The target is nicotinamide N-methyltransferase.

Target sequence: MESGFTSKDEYLRHFNPRDYLEKYYNFGSKPSAENQILKHLLKNLFKIFCLGGVKGDLLIDIGSGPTIYQLLSACESFKEIIATDYTDQNLQELEKWLRKEPGAFDWSPVVTYVCDLEGNRVKGPEKEEKLRRAVRQEPGQPAQARGLPGGRGRAEEQ

Starting minibinder: MKYELFMIERVNGRTRYLFKVTYGDDVSFALIQADSLEEAIEKLEEFLEKYPDVGGVFVQIND

Co-folded model of the target and the binder:
């Protein structure tokens, strides 16, 4: 009581990916500094991946966090994307979106903006499906992954 | 295998480093969140050491 040991509660709340997403990536409702920064980033990623010749068969995203915005233009330039993060909470939030689970963060405003940047060659739902098909959360192999198919390469633990 | 820094991006207190990674004739890219270039290189090298056959994944997942 007087020791104030609710510090375990503080400890558990320090990595809340959903609060982070809501704070920084609640895109499209009102102008904000966070939205302007995100738009700048999305334009740069579009320039790098769609215009700049950064392409190949594999992109590895190390420390992806719970976000997918960094991959939206990349999925036009890479056949496979491996997204890794060391925290379970980030991986779980990303997995919700990848699997279309209830309560997943709504990225559709960001996806629409990126589709606009890319000239609307595909619509938002198609873009989301393309990204979901490209992303794996590990190089794959022995399918201990959370229901995602394993790849043909060597499996690795995270 | 070789890697070279291609781009640095800093957003909302997070920094990302884009590396071009070359395996013989094959080219991949790695996007790495880290607090410094030194940490980004460490994370990249740790990943490549843990997954030495990443280049082979290209061949088997060819869509």
């Amino acid at each position: 009581m007087e020791s104030g040991f609710t510090s375990k509660d503080e400890y558990l709340r320090h990595f809340n990916p959903r609060d982070y997403l809501e704070k920084y990536y609640n895109f499209g409702s009102k102008p904000s500094a966070e939205n302007q920064i995100l738009k700048h980033l999305l334009k740069n990623l579009f320039k790098i991946f769609c215009l700049g010749g950064v392409k190949g068969d594999l992109l590895i995203d190390i420390g992806s966090g719970p976000t997918i915005y960094q991959l939206l233009s990349a999925c036009e330039s890479f056949k496979e994307i491996i997204a890794t993060d060391y925290t379970d909470q980030n991986l779980q939030e990303l997995e919700k979106w990848l699997r279309k689970e209830p309560g997943a963060f709504d990225w559709s405003p960001v996806v629409t903006y990126v589709c606009d940047l890319e000239g609307n060659r595909v619509k938002g739902p198609e873009k989301e499906e393309k990204l979901r098909r490209a992303v794996r959360q590990e190089p794959g192999q022995p399918a201990q992954a959370r229901g995602l198919p394993g790849g043909r390469g060597r499996a690795e633990e995270q | 295998m070789k890697y070279e820094l291609f781009m640095i991006e800093r957003v909302n207190g997070r920094t990302r480093y884009l590396f071009k990674v070359t395996y013989g004739d094959d080219v991949s890219f790695a996007l790495i969140q880290a607090d410094s270039l030194e940490e980004a290189i460490e994370k990249l090298e740790e990943f490549l050491e843990k997954y030495p056959d990443v280049g082979g994944v290209f061949v088997q997942i060819n869509d």

Every structure and change in binding described here comes from a computational model judging predicted interfaces, not from measurement.

The first step is Phe58→Arg, in the second helix of a starting binder that cannot be placed reliably on the target. Predicted binding is improved, and the variant becomes the parent sequence. Arg58 makes no consistent contact, so the interface does not explain the gain.

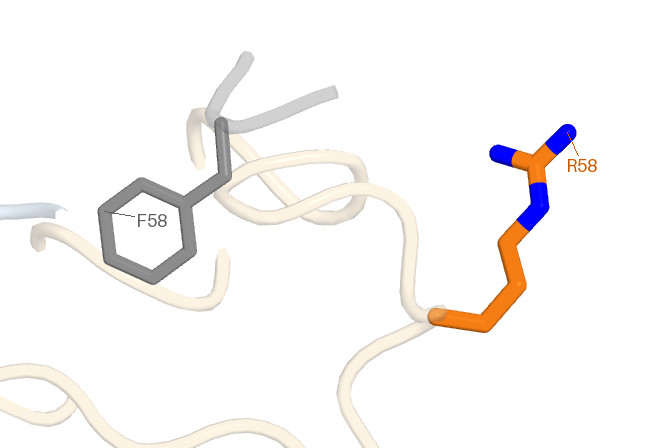
Phe58→Arg, with the old binder laid onto the new pose: old side chain gray, new one orange, and target residues (none near enough here) blue. Throughout, dashed lines are the polar contacts of just the one model drawn; a bond that most other predictions lack is treated as absent in the text.

The second step combines Phe29→Tyr, Phe47→Leu and Val54→Phe. Phe29, in the third strand, lies against target Val54 and Phe78 and forms backbone hydrogen bonds with target Leu58 and Ile60. Phe47, in the first helix, sits among target Ile60, Ile62, Ile82, Thr84 and Pro139, while the binder's Val54, in the second helix, grazes target Leu58, Ile60 and Pro139. This is a far poorer predicted binder, and the parent stays. No reliable placement remains, perhaps because the hydrophobic side chains no longer fit together.

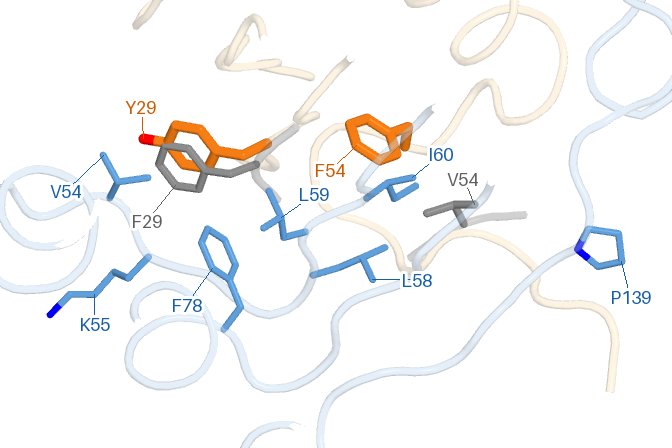
Phe29→Tyr and Val54→Phe, with target Val54, Leu58, Ile60, Phe78 and Pro139.

Next come Glu9→Phe, where the first strand meets target Leu41, and Phe47→Tyr, in that same hydrophobic patch. The pair is expected to hurt badly and is dropped. The binder has no settled position; burying a hydroxyl among isoleucines could be costly, though Phe9 may also be responsible.

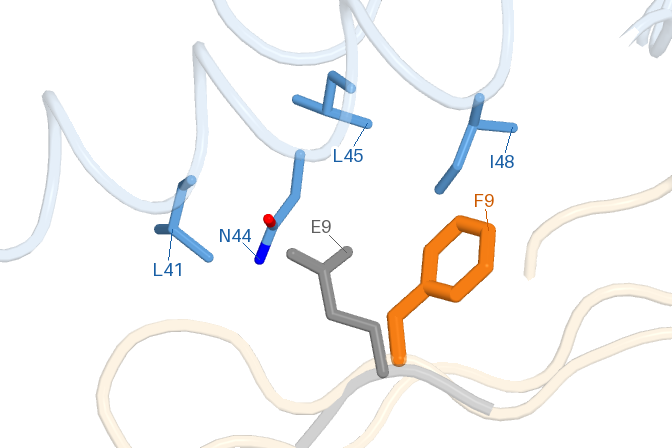
Glu9→Phe, with the variant laid onto the earlier pose beside target Leu41, Asn44, Leu45 and Ile48.

The fourth step makes Leu18→Gln, Ala30→Ser and Tyr51→Gln. Leu18, in the second strand, contacts target Val54; Ala30, in the third, brushes target Leu59 and Ile60; and loop residue Tyr51 rests on target Pro139. Predicted binding is reduced, so the parent stands. The binder sits differently, with Gln18 just reaching target Leu45, Ile48 and Phe49 and the other two making no lasting contact. Polar replacements probably suit these greasy surfaces less well.

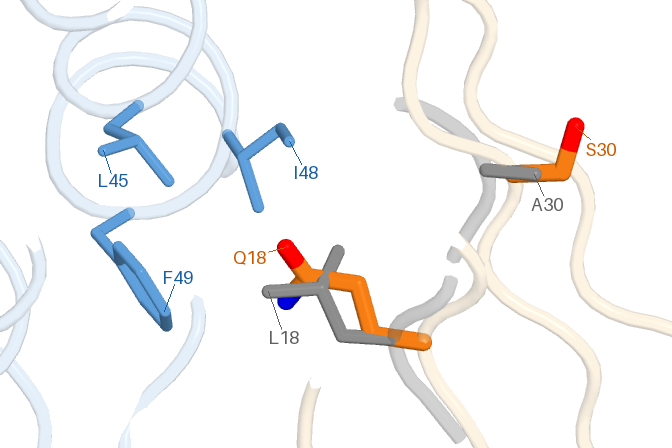
Leu18→Gln and Ala30→Ser, with the old binder laid onto the new pose near target Leu45, Ile48 and Phe49.

Arg14→Leu, at a loop position that skims target Tyr20, is then tried with Phe47→Val and Val54→Phe, both at positions facing target Ile60 and Pro139. Predicted binding falls steeply, and none is kept. The complex becomes uncertain. Valine would fill much less of the patch than Phe47 does, but that effect is not isolated.

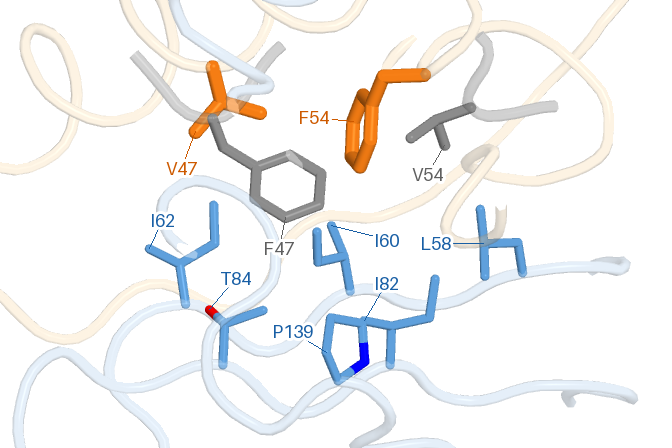
Phe47→Val and Val54→Phe, with target Leu58, Ile60, Ile62, Ile82, Thr84 and Pro139.

The sixth step, Asn62→Phe, changes a residue near the binder's C-terminus that has no regular partner on the target. It gives a poorer predicted binder and is set aside. The ring finds no stable contact either, leaving the loss unexplained.

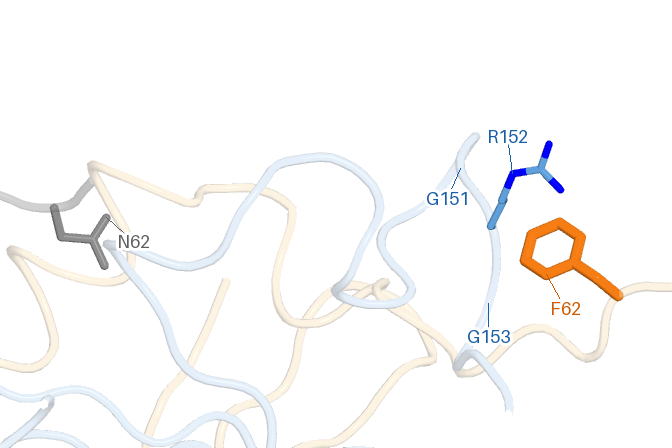
Asn62→Phe, with the old binder laid onto the new pose near target Gly151, Arg152 and Gly153.

Arg16→Asn, Leu44→Thr and Tyr51→His follow. Arg16, in the second strand, hydrogen-bonds to target Tyr69 and leans on target Gln70; Leu44, in the first helix, grazes target Ile62; and Tyr51 meets target Pro139. Together they are expected to hurt severely, and the parent is retained. The binder can no longer be placed with confidence, possibly because several supporting contacts weaken at once.

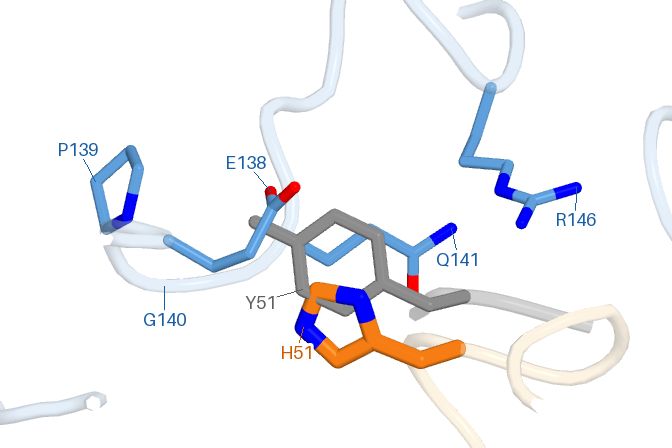
Tyr51→His, with target Glu138, Pro139, Gly140, Gln141 and Arg146.

The eighth step is Ala30→Asn, at the third-strand position in light contact with target Leu59 and Ile60. Predicted binding is greatly reduced, and alanine stays. This mutation alone leaves the binding mode undefined. A larger, polar side chain probably fits poorly where the two proteins' strands pair.

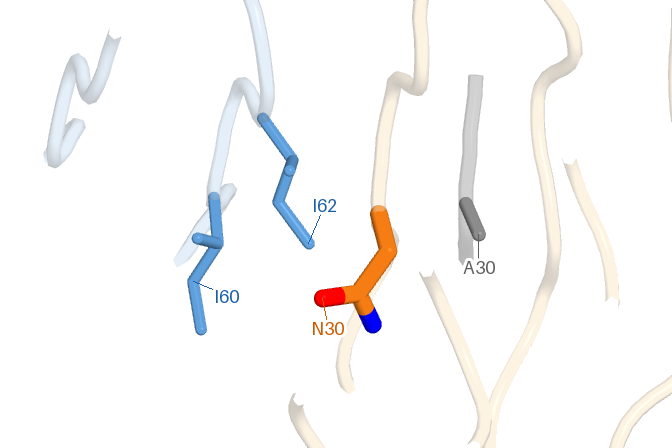
Ala30→Asn, with target Ile60 and Ile62.

Asn12→Asp alters a loop residue touching target Ile37, while Arg16→Phe replaces the partner of target Tyr69 and Gln70. Predicted binding is essentially unchanged, and neither is adopted. Asp12 still meets target Ile37, and Phe16 lies against target Tyr69, so ring packing may make up for the lost hydrogen bond.

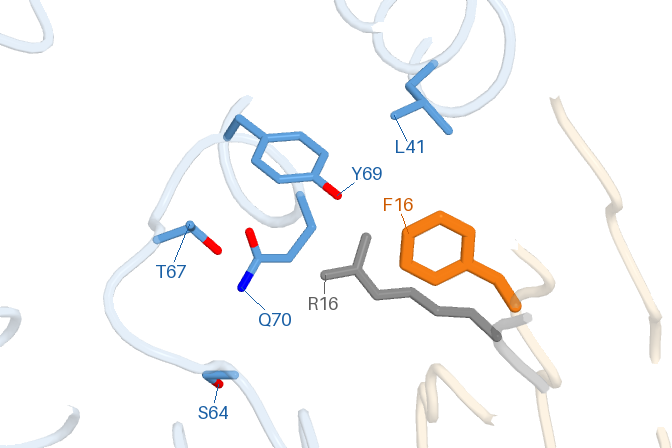
Arg16→Phe, with target Leu41, Ser64, Thr67, Tyr69 and Gln70.

The tenth step pairs Leu31→Trp with Tyr51→Met. Leu31, in the third strand, makes backbone hydrogen bonds with target Ile60 and Ile62 and contacts target Asp61 and Gln70; Tyr51 rests on target Pro139. The variant is a poorer predicted binder and is discarded. Its placement is unreliable, perhaps because tryptophan crowds the paired strands, though losing the Tyr51 ring could also matter.

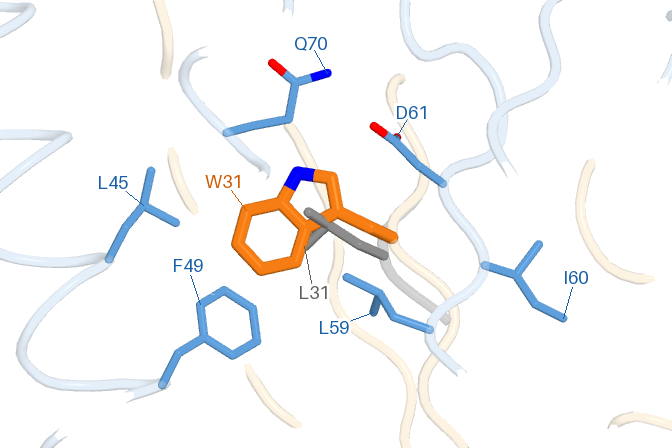
Leu31→Trp, with target Leu45, Phe49, Ile60, Asp61 and Gln70.

Ile61→Phe changes a second-helix residue with no persistent target contact. It is expected to help and enters the parent sequence. Phe61 has no steady partner either, although binder Val11 now meets target Ile37. Any reason appears to be indirect.

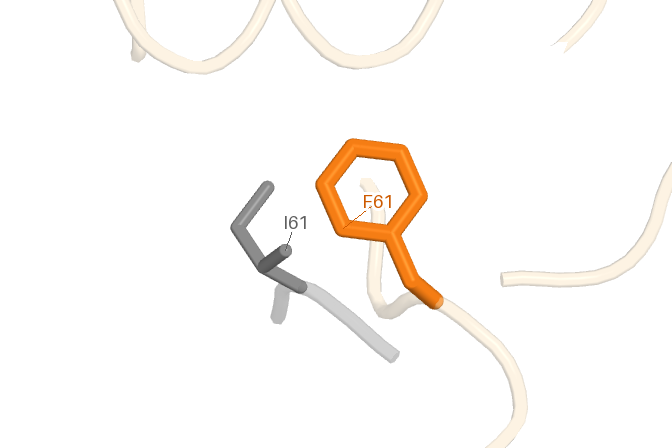
Ile61→Phe, with the old binder laid onto the new pose and no target residue close enough to draw.

The twelfth step brings Ser28→Ala, Gln33→Lys and Asn62→Phe. In the third strand, Ser28 touches target Leu58, and Gln33 bonds through its backbone to target Ile62 and contacts target Gly63; Asn62 remains unengaged. Predicted binding is improved, and all three are carried forward.

The binder shifts, and Phe62 now nestles against target Glu80, Ile81, Ile82 and Arg136. Phe61 reaches target Ile82 and Arg136, and Arg58 forms a salt bridge with target Glu80. Ala28 keeps its contact and Lys33 its backbone bond, while contacts with target Ile37, Asp61 and Gly63 lapse. Since Phe62 alone was unfavorable earlier, its value probably depends on Phe61 or the strand mutations.

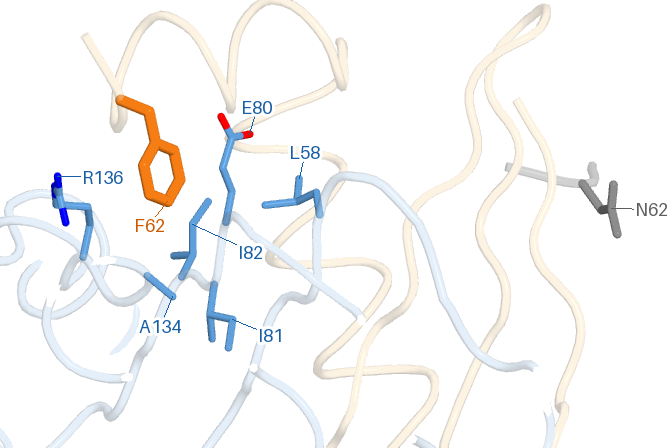
Asn62→Phe, with the old binder laid onto the new pose beside target Leu58, Glu80, Ile81, Ile82 and Arg136.

Phe29→Tyr is then tried alone, on the ring lying against target Val54 and Phe78. Predicted binding stays about the same, as does the parent's claim to be carried forward. Tyr29 preserves the packing and backbone bonds. Binder Arg14 gains a salt bridge to target Glu34, while Phe47 loses target Thr84 and Phe61 loses target Gln137. This tolerance suggests that the second step's trouble lay with its other mutations, although the parent differed then.

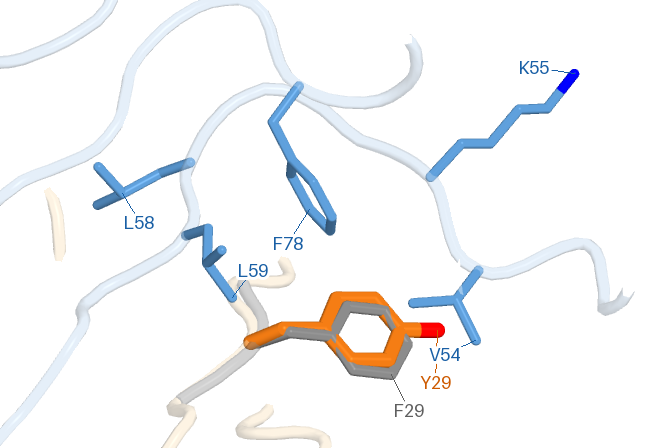
Phe29→Tyr, with target Val54, Lys55, Leu58, Leu59 and Phe78.

The fourteenth step repeats Phe29→Tyr and adds Val57→Ile, where the second helix touches target Ile82. The result is a better predicted binder and the new parent sequence. Ile57 spans target Leu58 and Ile82, Arg58 settles against target Glu80, and Phe61 gains a backbone hydrogen bond to target Arg136. With Tyr29 neutral alone, the likely cause is isoleucine's extra carbon filling hydrophobic space.

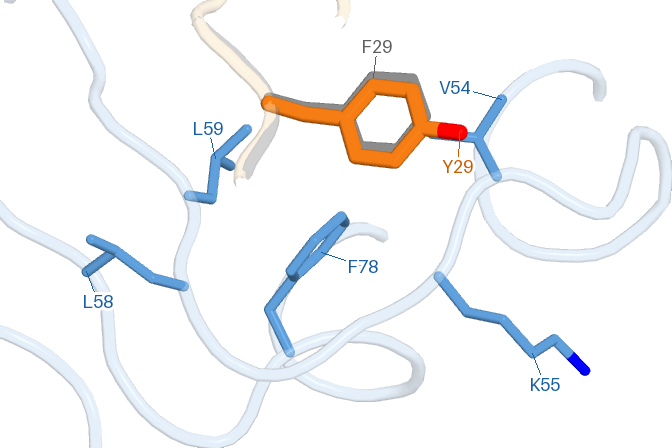
Phe29→Tyr, shown among target Val54, Lys55, Leu58, Leu59 and Phe78.

Phe6→Met, Val11→Ala and Asn12→Pro come next. Phe6, in the first strand, contacts target Val54; in the following loop, Val11 contacts target Leu41 and Asn12 now has no regular partner. The set is expected to help and is kept. Met6 and Pro12 make no consistent contact, and Ala11 only brushes target Leu41, but Phe62 gains target Leu58. Proline might stiffen the loop, though the local contacts do not explain the gain.

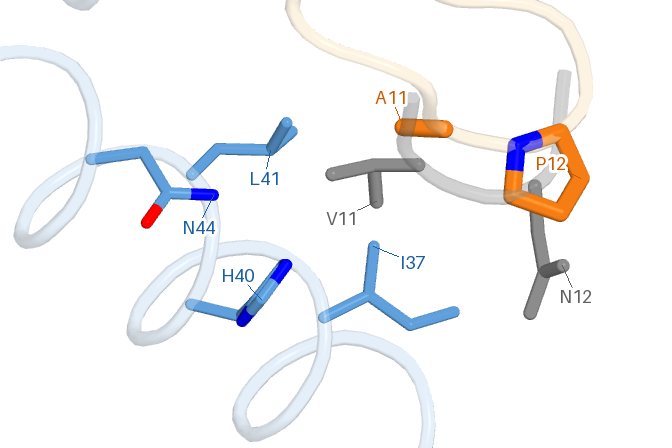
Val11→Ala and Asn12→Pro, with target Ile37, His40, Leu41 and Asn44.

The sixteenth step makes Lys43→Glu and Leu44→Gln in the first helix, where Lys43 lies against target Ile62 and Leu44 just reaches it. Predicted binding is sharply reduced, and the parent stays. Glu43 loses that contact, Gln44 keeps a light one, and the binder shifts. Met7, Pro12 and Leu18 gain target Leu45, Tyr24 and Phe49, respectively, but Glu9 loses target Asn44 and Arg14 loses target Tyr25 and Leu41. The lysine's long aliphatic stem, the leucine, or both may help seat this helix.

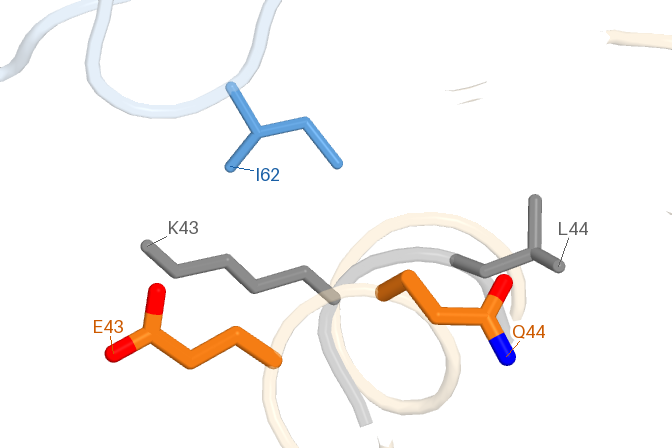
Lys43→Glu and Leu44→Gln, with target Ile62.

The best design is the one from the fifteenth step, a far better predicted binder than the start, with a confidently modelled interface. It carries Phe6→Met, Val11→Ala, Asn12→Pro, Ser28→Ala, Phe29→Tyr, Gln33→Lys, Val57→Ile, Phe58→Arg, Ile61→Phe and Asn62→Phe.

Final sequence: MKYELMMIERAPGRTRYLFKVTYGDDVAYALIKADSLEEAIEKLEEFLEKYPDVGGIRVQFFD

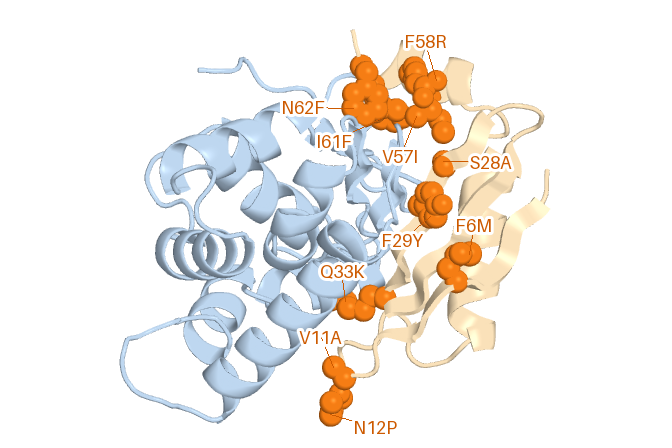
The whole final complex, with the target pale blue, the binder pale orange and side chains that differ from the start as orange spheres.

The predictions favor a binder whose third strand pairs, through the backbone of residues 29, 31 and 33, with target Leu58, Ile60 and Ile62. Along that strand they accept phenylalanine or tyrosine at 29 and favor keeping Ala30 small and leucine at 31. Beside it, the first helix covers target Ile60, Ile62 and Thr84 with Phe47, supported by Lys43.

They also favor hydrophobic Ile57, Phe61 and Phe62 around target Leu58, Ile82 and Arg136. Polar contacts complete the modelled interface: Arg58 with target Asp57 and Glu80, Lys50 and Tyr51 with target Glu138, Arg14 with target Tyr25, and Arg16 with target Tyr69, where an aromatic ring also seems acceptable.

The clearest thing to avoid is asparagine at binder position 30. Replacing Phe47 or Tyr51, enlarging Leu31, making Leu18 or Leu44 polar, and reversing the charge of Lys43 also accompany poorer predicted binding, though each is tested only alongside other mutations.